Ranking minibinder variants against a HypC family chaperone

The target is a HypC/HybG/HupF family hydrogenase formation chaperone from Pseudomonadota.

Target sequence: MCIGIPMQLVEPRGEMAVCQGMGRTALVDLMLVGEQPVGSWLLVFLDTAREVLTAEHARQINDALLAVNLAMQGETQLDDLFADLVNREPQLPAFLR

Starting binder sequence: MSEEKKEFYKLMNRGEEFLERLINAIPILLEEKGLSEEEVIDILEKVFENVFLKKKYYKSEKVKELAKKIFREAVREEIEEYKKAR

Predicted starting complex, target first:
């Protein structure tokens, strides 16, 4: 499992890029992923992009982070932030099917 | 396989997907919010419980109790891995 925060590339700066996500702006090192177009979603840890995310995967991570924040505020109805998991019927693992 | 055992494996399968989405909160909760390890585990378990364990798909209280224990330990392991990597 890779730890990081989704950030969207806003402006290339050579081997770095200005990125935004989770209410932050950061100068992100692109060494591990290479140059990316504006609008790319990146999984950022320690100001380094670890991988490129699809928009859907970035949304899922951002929704989970929002759910944690809401839970800290005492919210208990968090289903909408996990709708793809909640609305899918649970299945046995593949090795038990 | 018993229905209770099937319920357990279904819950564990879904719990892994869920944990993968939540692990990215760990650095934020520890570093930016200043929570203790136990406070992080508690908050992530609350999300797990409120989203999944209350659904009508999971009826056995024994299975839900076990799932909570396993989820908490999995979160603890992820926290330890994060601390080693930082």
């Amino acid at each position: 499992m890779c730890i990081g925060i989704p950030m969207q590339l806003v402006e290339p700066r050579g081997e770095m890029a200005v990125c935004q996500g989770m209410g932050r702006t950061a100068l992100v090192d692109l060494m591990l992923v290479g140059e990316q177009p504006v609008g790319s979603w990146l999984l950022v840890f320690l100001d380094t992009a670890r991988e490129v995310l699809t928009a859907e995967h970035a949304r899922q991570i951002n929704d989970a982070l929002l759910a944690v924040n809401l839970a800290m505020q005492g919210e208990t109805q968090l289903d909408d932030l996990f709708a793809d998991l909640v609305n899918r019927e649970p299945q046995l693992p593949a090795f038990l099917r | 396989m018993s229905e209770e055992k099937k319920e357990f494996y279904k819950l564990m399968n879904r719990g892994e997907e869920f944990l993968e989405r939540l692990i990215n909160a760990i650095p934020i909760l520890l570093e930016e919010k200043g929570l203790s390890e136990e406070e992080v585990i508690d908050i992530l378990e609350k999300v797990f419980e409120n989203v999944f364990l209350k659904k009508k798909y999971y009826k056995s209280e024994k299975v839900k109790e076990l799932a909570k224990k396993i989820f908490r330990e999995a979160v603890r392991e992820e926290i330890e891995e994060y601390k080693k990597a930082r």

Every structure and outcome here reflects a computed prediction of the interface, not a laboratory measurement.

Problem 1. The starting design is the current lead. Its K10, on helix 1, lies against target P90, Q91 and L92, and its V51, on helix 2, against target L78 and F82. Would K10M with V51R help or hurt the interaction?

Solution. They are predicted to hurt badly, and both are dropped. The binder cannot be placed reliably, so there are no new contacts to read. A plausible cause is the charged arginine facing two hydrophobic target residues, though neither edit is tested alone.

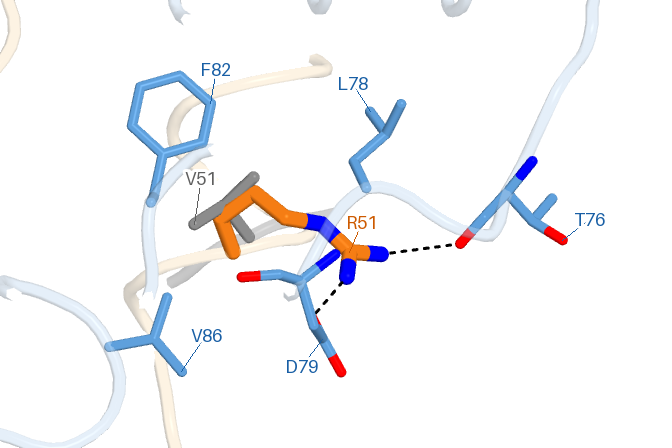
Binder edit V51R near target L78 and F82, with the old side chain gray, the new one orange and target residues blue. Throughout, dashed lines are the polar contacts of just the one model drawn; only those that persist from model to model count as bonds in the text.

Problem 2. Binder K10 touches target P90, Q91 and L92, while binder F52, on helix 2, rests on target L85. Characterise the effect of K10W with F52M on binding.

Solution. Neutral: predicted binding is essentially unaltered, and the lead stands. W10 lies against target E89 and P90, M52 has no lasting contact, and binder N13 loses its hydrogen bond to target Q91. Binder F18 now reaches target L85, perhaps covering for the missing ring.

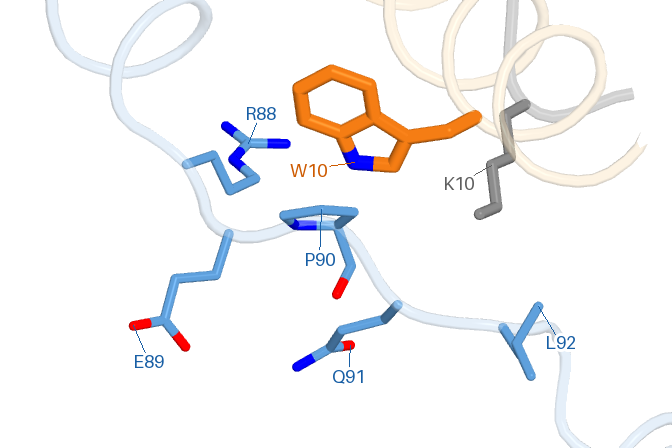
Binder edit K10W beside the target loop from R88 to L92.

Problem 3. Binder R14, on helix 1, hydrogen-bonds to the backbone of target L85, R88 and E89, touches L85 and P90, and sits near the positive charge of R88. How should the R14V design be ranked against the current lead?

Solution. Above it in predicted binding, so R14V is carried forward. Valine keeps only the contact with target L85, and binder E32 gains a salt bridge to target R24. Relieving the repulsion between two arginines probably outweighs the lost hydrogen bonds.

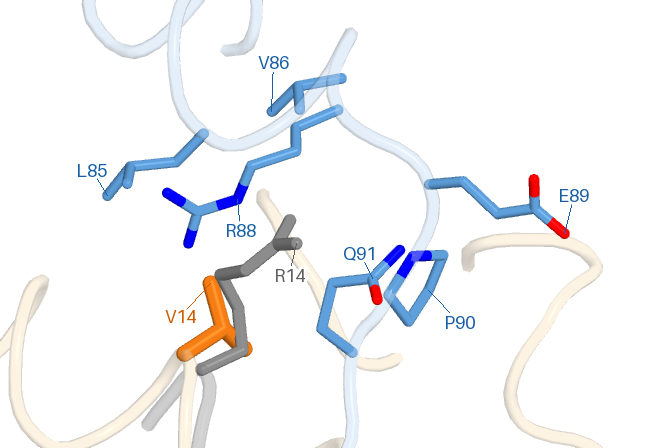
Binder edit R14V with target L85, R88, E89 and P90.

Problem 4. On helix 1, binder N13 hydrogen-bonds to the backbone of target Q91 and touches P93, while binder L29 meets target V68 and M72. Would N13L with L29R help or hurt?

Solution. They hurt greatly in the prediction and are discarded. L13 only grazes target Q91 and L92, and R29 moves to target M22. Leucine's side chain cannot hydrogen-bond, and arginine suits a hydrophobic patch poorly, so either edit could be responsible.

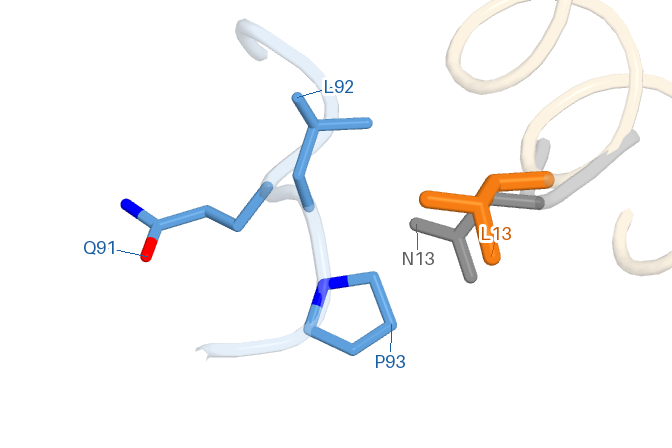
Binder edit N13L beside target Q91, L92 and P93.

Problem 5. Binder L35, in a loop, just brushes target M72, and binder V51 sits against target L78 and F82. Characterise the effect of L35I with V51W.

Solution. Unfavourable: predicted binding suffers, and neither edit is kept. I35 settles against target M72, but W51 leaves the valine's partners for target V86 and P90. As with arginine, the likely lesson is that this site prefers a compact hydrophobic residue.

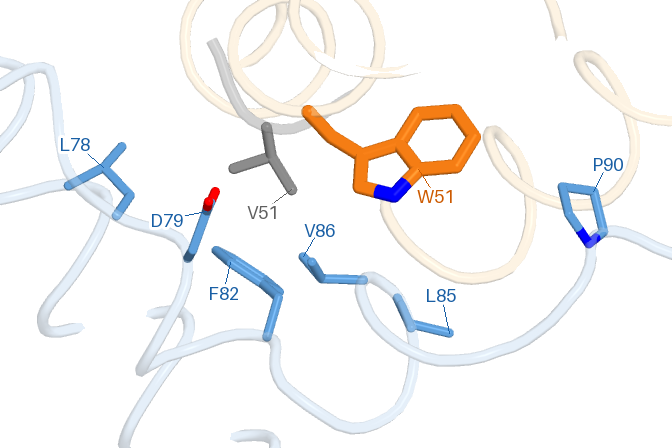
Binder edit V51W among target L78, F82, V86 and P90.

Problem 6. Binder N24, on helix 1, hydrogen-bonds to the backbone of target G4 and touches I61. Binder K55, in a loop, forms a salt bridge with target D79. How should N24H with K55T rank against the current lead?

Solution. Above it, by prediction, and both edits join the lead. H24 keeps the backbone bond and I61 while adding target M1, I3 and L43. T55 gives up the salt bridge and scarcely reaches target V86. A ring that both packs and hydrogen-bonds could explain the gain, but the pairing leaves the credit unassigned.

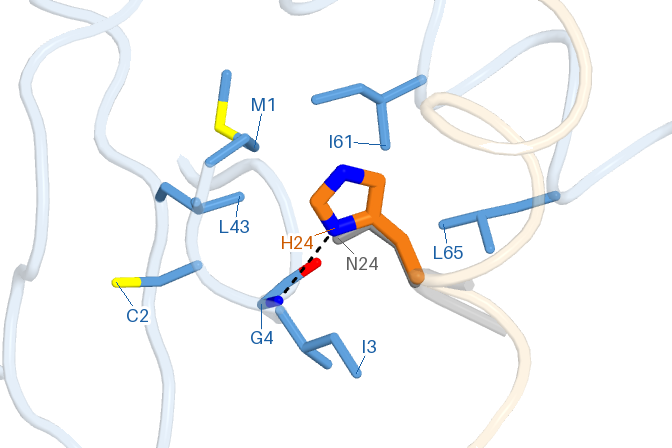
Binder edit N24H with target M1, I3, G4, L43 and I61.

Problem 7. Binder I23, on helix 1, leans on target I3. Would I23Q help or hurt the interaction?

Solution. Neither, really, according to the prediction, so I23 stays. Glutamine also touches target I3, suggesting that this contact does not require a fully hydrophobic side chain.

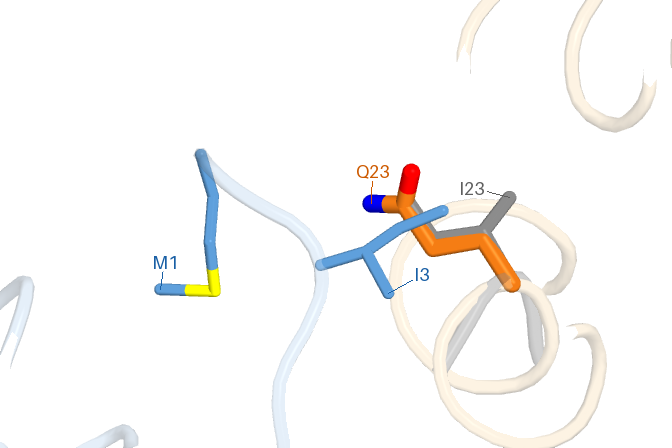
Binder edit I23Q near target M1 and I3.

Problem 8. Binder K6, early in helix 1, lies against target L92. Characterise the effect of K6T.

Solution. Neutral: modelled binding is about the same, and the lead is unchanged. The shorter threonine hardly reaches target L92, but the binder's M1 shifts there from target L96, which may compensate.

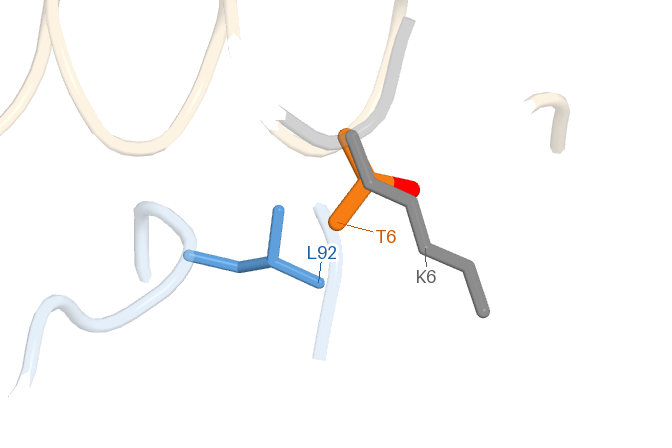
Binder edit K6T beside target L92.

Problem 9. Binder F18, on helix 1, contacts target F82, and binder I43, on helix 2, contacts target M72. How should F18M with I43L rank against the current lead?

Solution. Level with it in predicted binding, so neither is adopted. M18 still meets target F82, and L43 adds target V68 and A71. Binder L22 and L29 lose their contacts with target A64 and M72 respectively, so the hydrophobic packing seems merely redistributed.

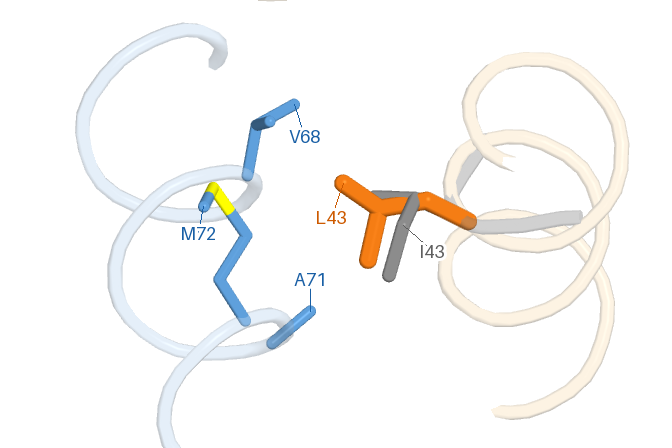
Binder edit I43L with target V68, A71 and M72.

Problem 10. On helix 2, binder F52 rests on target L85, and binder K54 hydrogen-bonds to the backbone of target T76. Would F52Y with K54Q help or hurt?

Solution. Neither, really: predicted binding holds steady, as does the lead. Y52 only skims the target around L85, and Q54 has no persistent partner. Binder F18 again picks up target L85, which may be why edits at position 52 cost little.

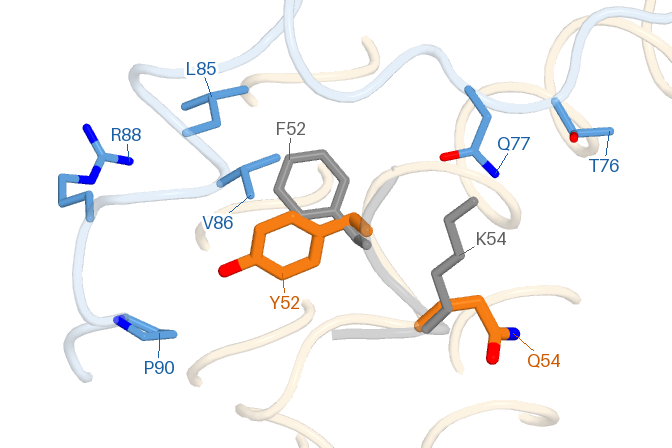
Binder edits F52Y and K54Q with target T76, L85, V86 and P90.

Problem 11. Binder H24 bonds to the backbone of target G4 and touches M1, I3, L43 and I61. Binder Y82, on helix 3, covers target I3 and F45. Characterise the effect of H24S with Y82L.

Solution. Unfavourable: binding is predicted to weaken, and the lead keeps both rings. S24 preserves the backbone bond but packs against target G4 alone, while L82 just grazes target I3. Lost packing around the target's N-terminus is the likely cost, from either edit or both.

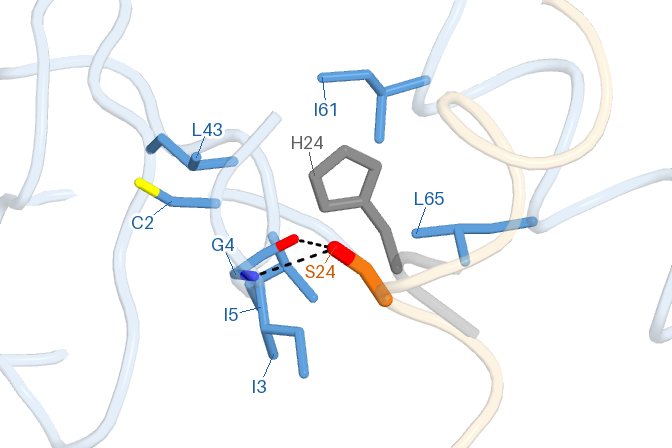
Binder edit H24S with target I3, G4, L43 and I61.

Problem 12. Binder R21, on helix 1, forms a salt bridge with target D84 and lies along Q60, F82 and L85. How should the R21Q design rank against the current lead?

Solution. Below it in predicted binding, so R21 stays. Glutamine loses the salt bridge and makes only faint contacts. This lone edit suggests that arginine's charge and reach matter here, near an acidic partner, whereas at binder position 14 it faced a like charge.

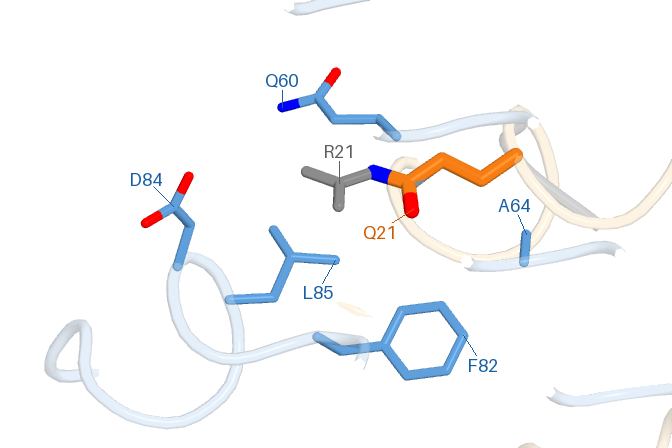
Binder edit R21Q with target Q60, F82, D84 and L85.

Problem 13. On helix 1, binder E17 forms a salt bridge with target R88 and touches L85, while binder P27 meets target I3. Would E17I with P27Y help or hurt?

Solution. They are predicted to hurt and are set aside. I17 retains target L85 but cannot pair with R88. Y27 trades target I3 for F45, and binder H24 loses target M1. The missing charge pair, the added bulk or both may be to blame.

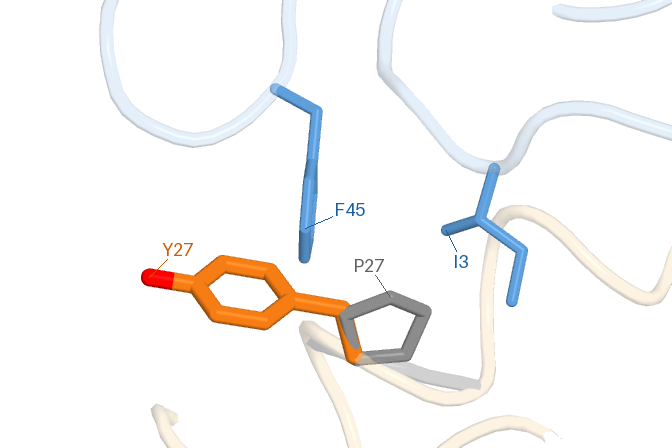
Binder edit P27Y near target I3 and F45.

Problem 14. Binder I43 touches target M72. Characterise the effect of I43V.

Solution. Neutral: computed binding hardly moves, and I43 remains. Valine still reaches target M72, as binder L35 now does too, so isoleucine's extra carbon appears dispensable.

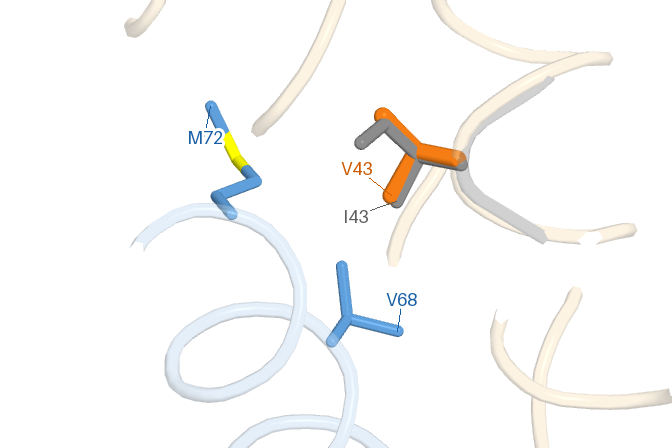
Binder edit I43V beside target V68 and M72.

Problem 15. On helix 1, binder K5 has no stable contact with the target, and binder F18 touches target F82. How should K5E with F18L rank against the current lead?

Solution. Above it in the prediction, and both edits are carried forward. E5 likewise finds no partner, and L18 keeps target F82, so the contacts do not explain the gain. Leucine may fit more easily than phenylalanine or methionine, or glutamate may stabilise the start of the helix.

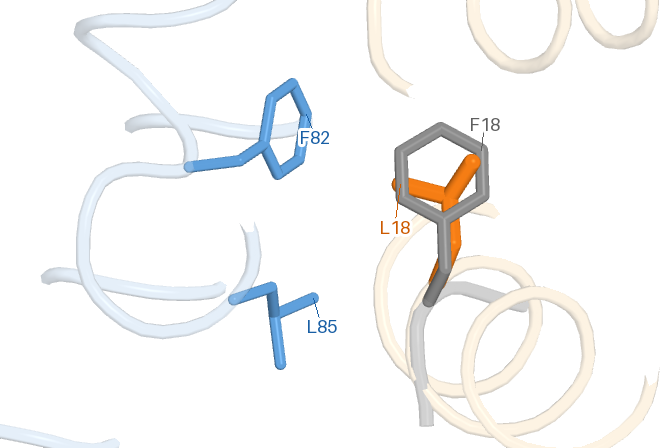
Binder edit F18L with target F82 and L85.

Problem 16. Binder E20, on helix 1, makes no lasting target contact, and binder I43 meets target M72. Would E20D with I43L help or hurt?

Solution. Neither, really, as modelled, and the lead stands. D20 also lacks a partner. L43 adds target A71, but binder L44 and V47 lose target V68, so gains and losses may cancel.

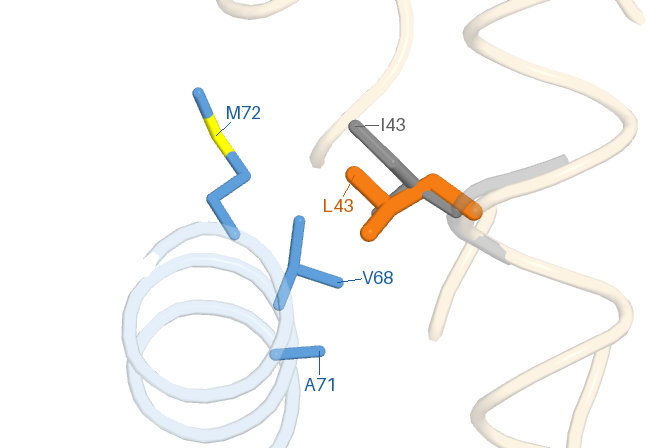
Binder edit I43L beside target V68, A71 and M72.

Problem 17. Binder R21 pairs with target D84 and touches Q60 and L85. Binder H24 bonds to target G4 amid M1, I3, L43 and I61. Characterise the effect of R21N with H24F.

Solution. Strongly unfavourable: predicted binding falls sharply, and both are dropped. N21 retains only target Q60. F24 touches target C2, L43 and I61, but its ring cannot bond to the G4 backbone. Losing two polar anchors together probably accounts for the fall.

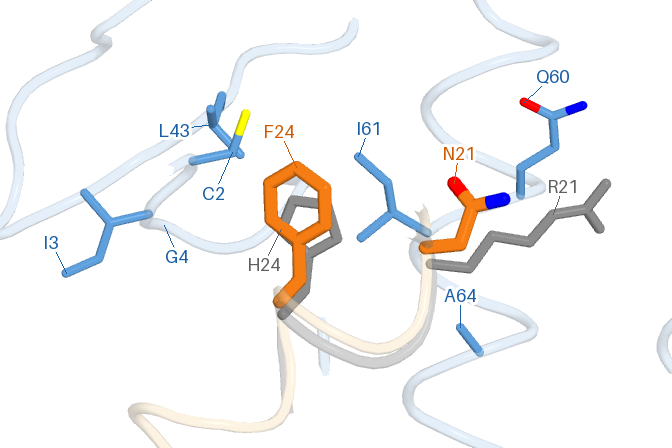
Binder edits H24F and R21N with target C2, G4, L43, Q60 and I61.

Problem 18. Binder R21 bridges to target D84 alongside Q60 and L85, and binder N50, on helix 2, touches target T76. How should R21Y with N50L rank against the current lead?

Solution. Far below it in predicted binding, so neither is kept. Y21 hydrogen-bonds to target Q60 but loses D84 and L85, while L50 adds target L78. The missing salt bridge fits the other results at position 21, though N50L may share the blame.

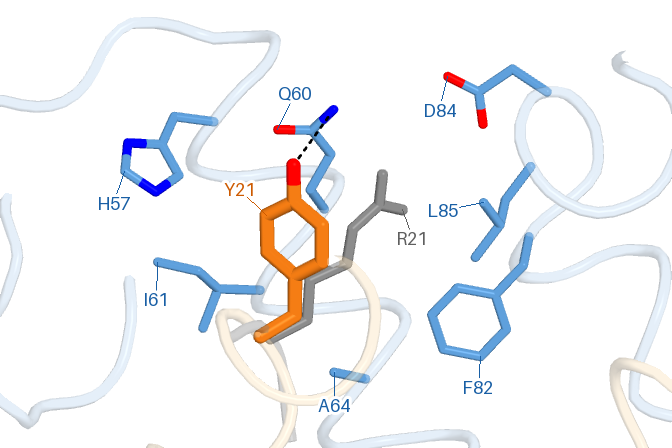
Binder edit R21Y with target Q60, D84 and L85.

Problem 19. Binder I43 contacts target M72, and binder Y82 contacts target I3 and F45. Would I43L with Y82F help or hurt?

Solution. Neither, really: predicted binding is similar, and the lead is retained. L43 again adds target A71. The binder's new phenylalanine keeps both of tyrosine's partners, suggesting that the hydroxyl contributes little.

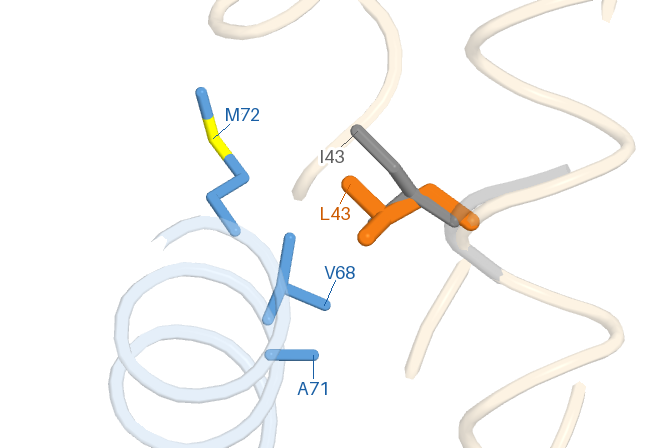
Binder edit I43L near target V68, A71 and M72.

The best design overall is that of Problem 15, which carries K5E, R14V, F18L, N24H and K55T. It is predicted to bind far better than the starting design.

Final sequence: MSEEEKEFYKLMNVGEELLERLIHAIPILLEEKGLSEEEVIDILEKVFENVFLKTKYYKSEKVKELAKKIFREAVREEIEEYKKAR

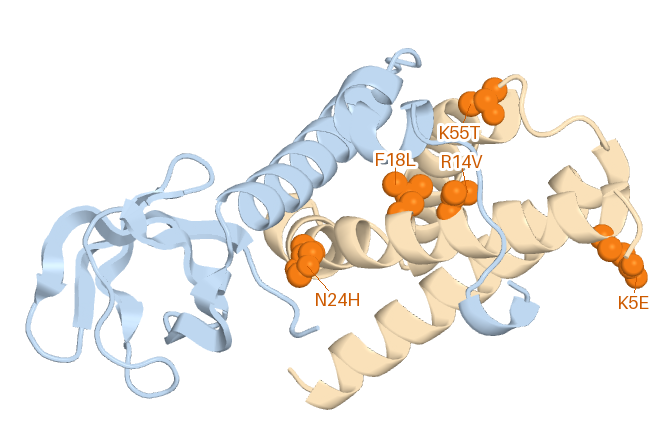
The final complex, with the target pale blue, the binder pale orange and side chains that differ from the start as orange spheres.

The predictions favor a binder whose first helix matches the target's charges: arginine at 21 for target D84, probably glutamate at 17 for target R88, and valine over arginine at 14, close to that same R88. Paired edits point less firmly to histidine at 24, which packs while bonding to target G4, and asparagine at 13, which bonds to target Q91.

Around these, the favored design has modest hydrophobic side chains: binder L18 against target F82, binder L29 against target V68 and M72, and binder V51 against target L78 and F82. Either tyrosine or phenylalanine at binder position 82 covers target I3 and F45, and binder positions 6, 23, 43 and 52 tolerate the replacements tried. The predictions argue most directly against replacing binder R21. They also caution against bulk or charge at 51, charge at 29, tyrosine at 27, and edits that give up the backbone bonds at 13 and 24 or the packing around the target's N-terminus.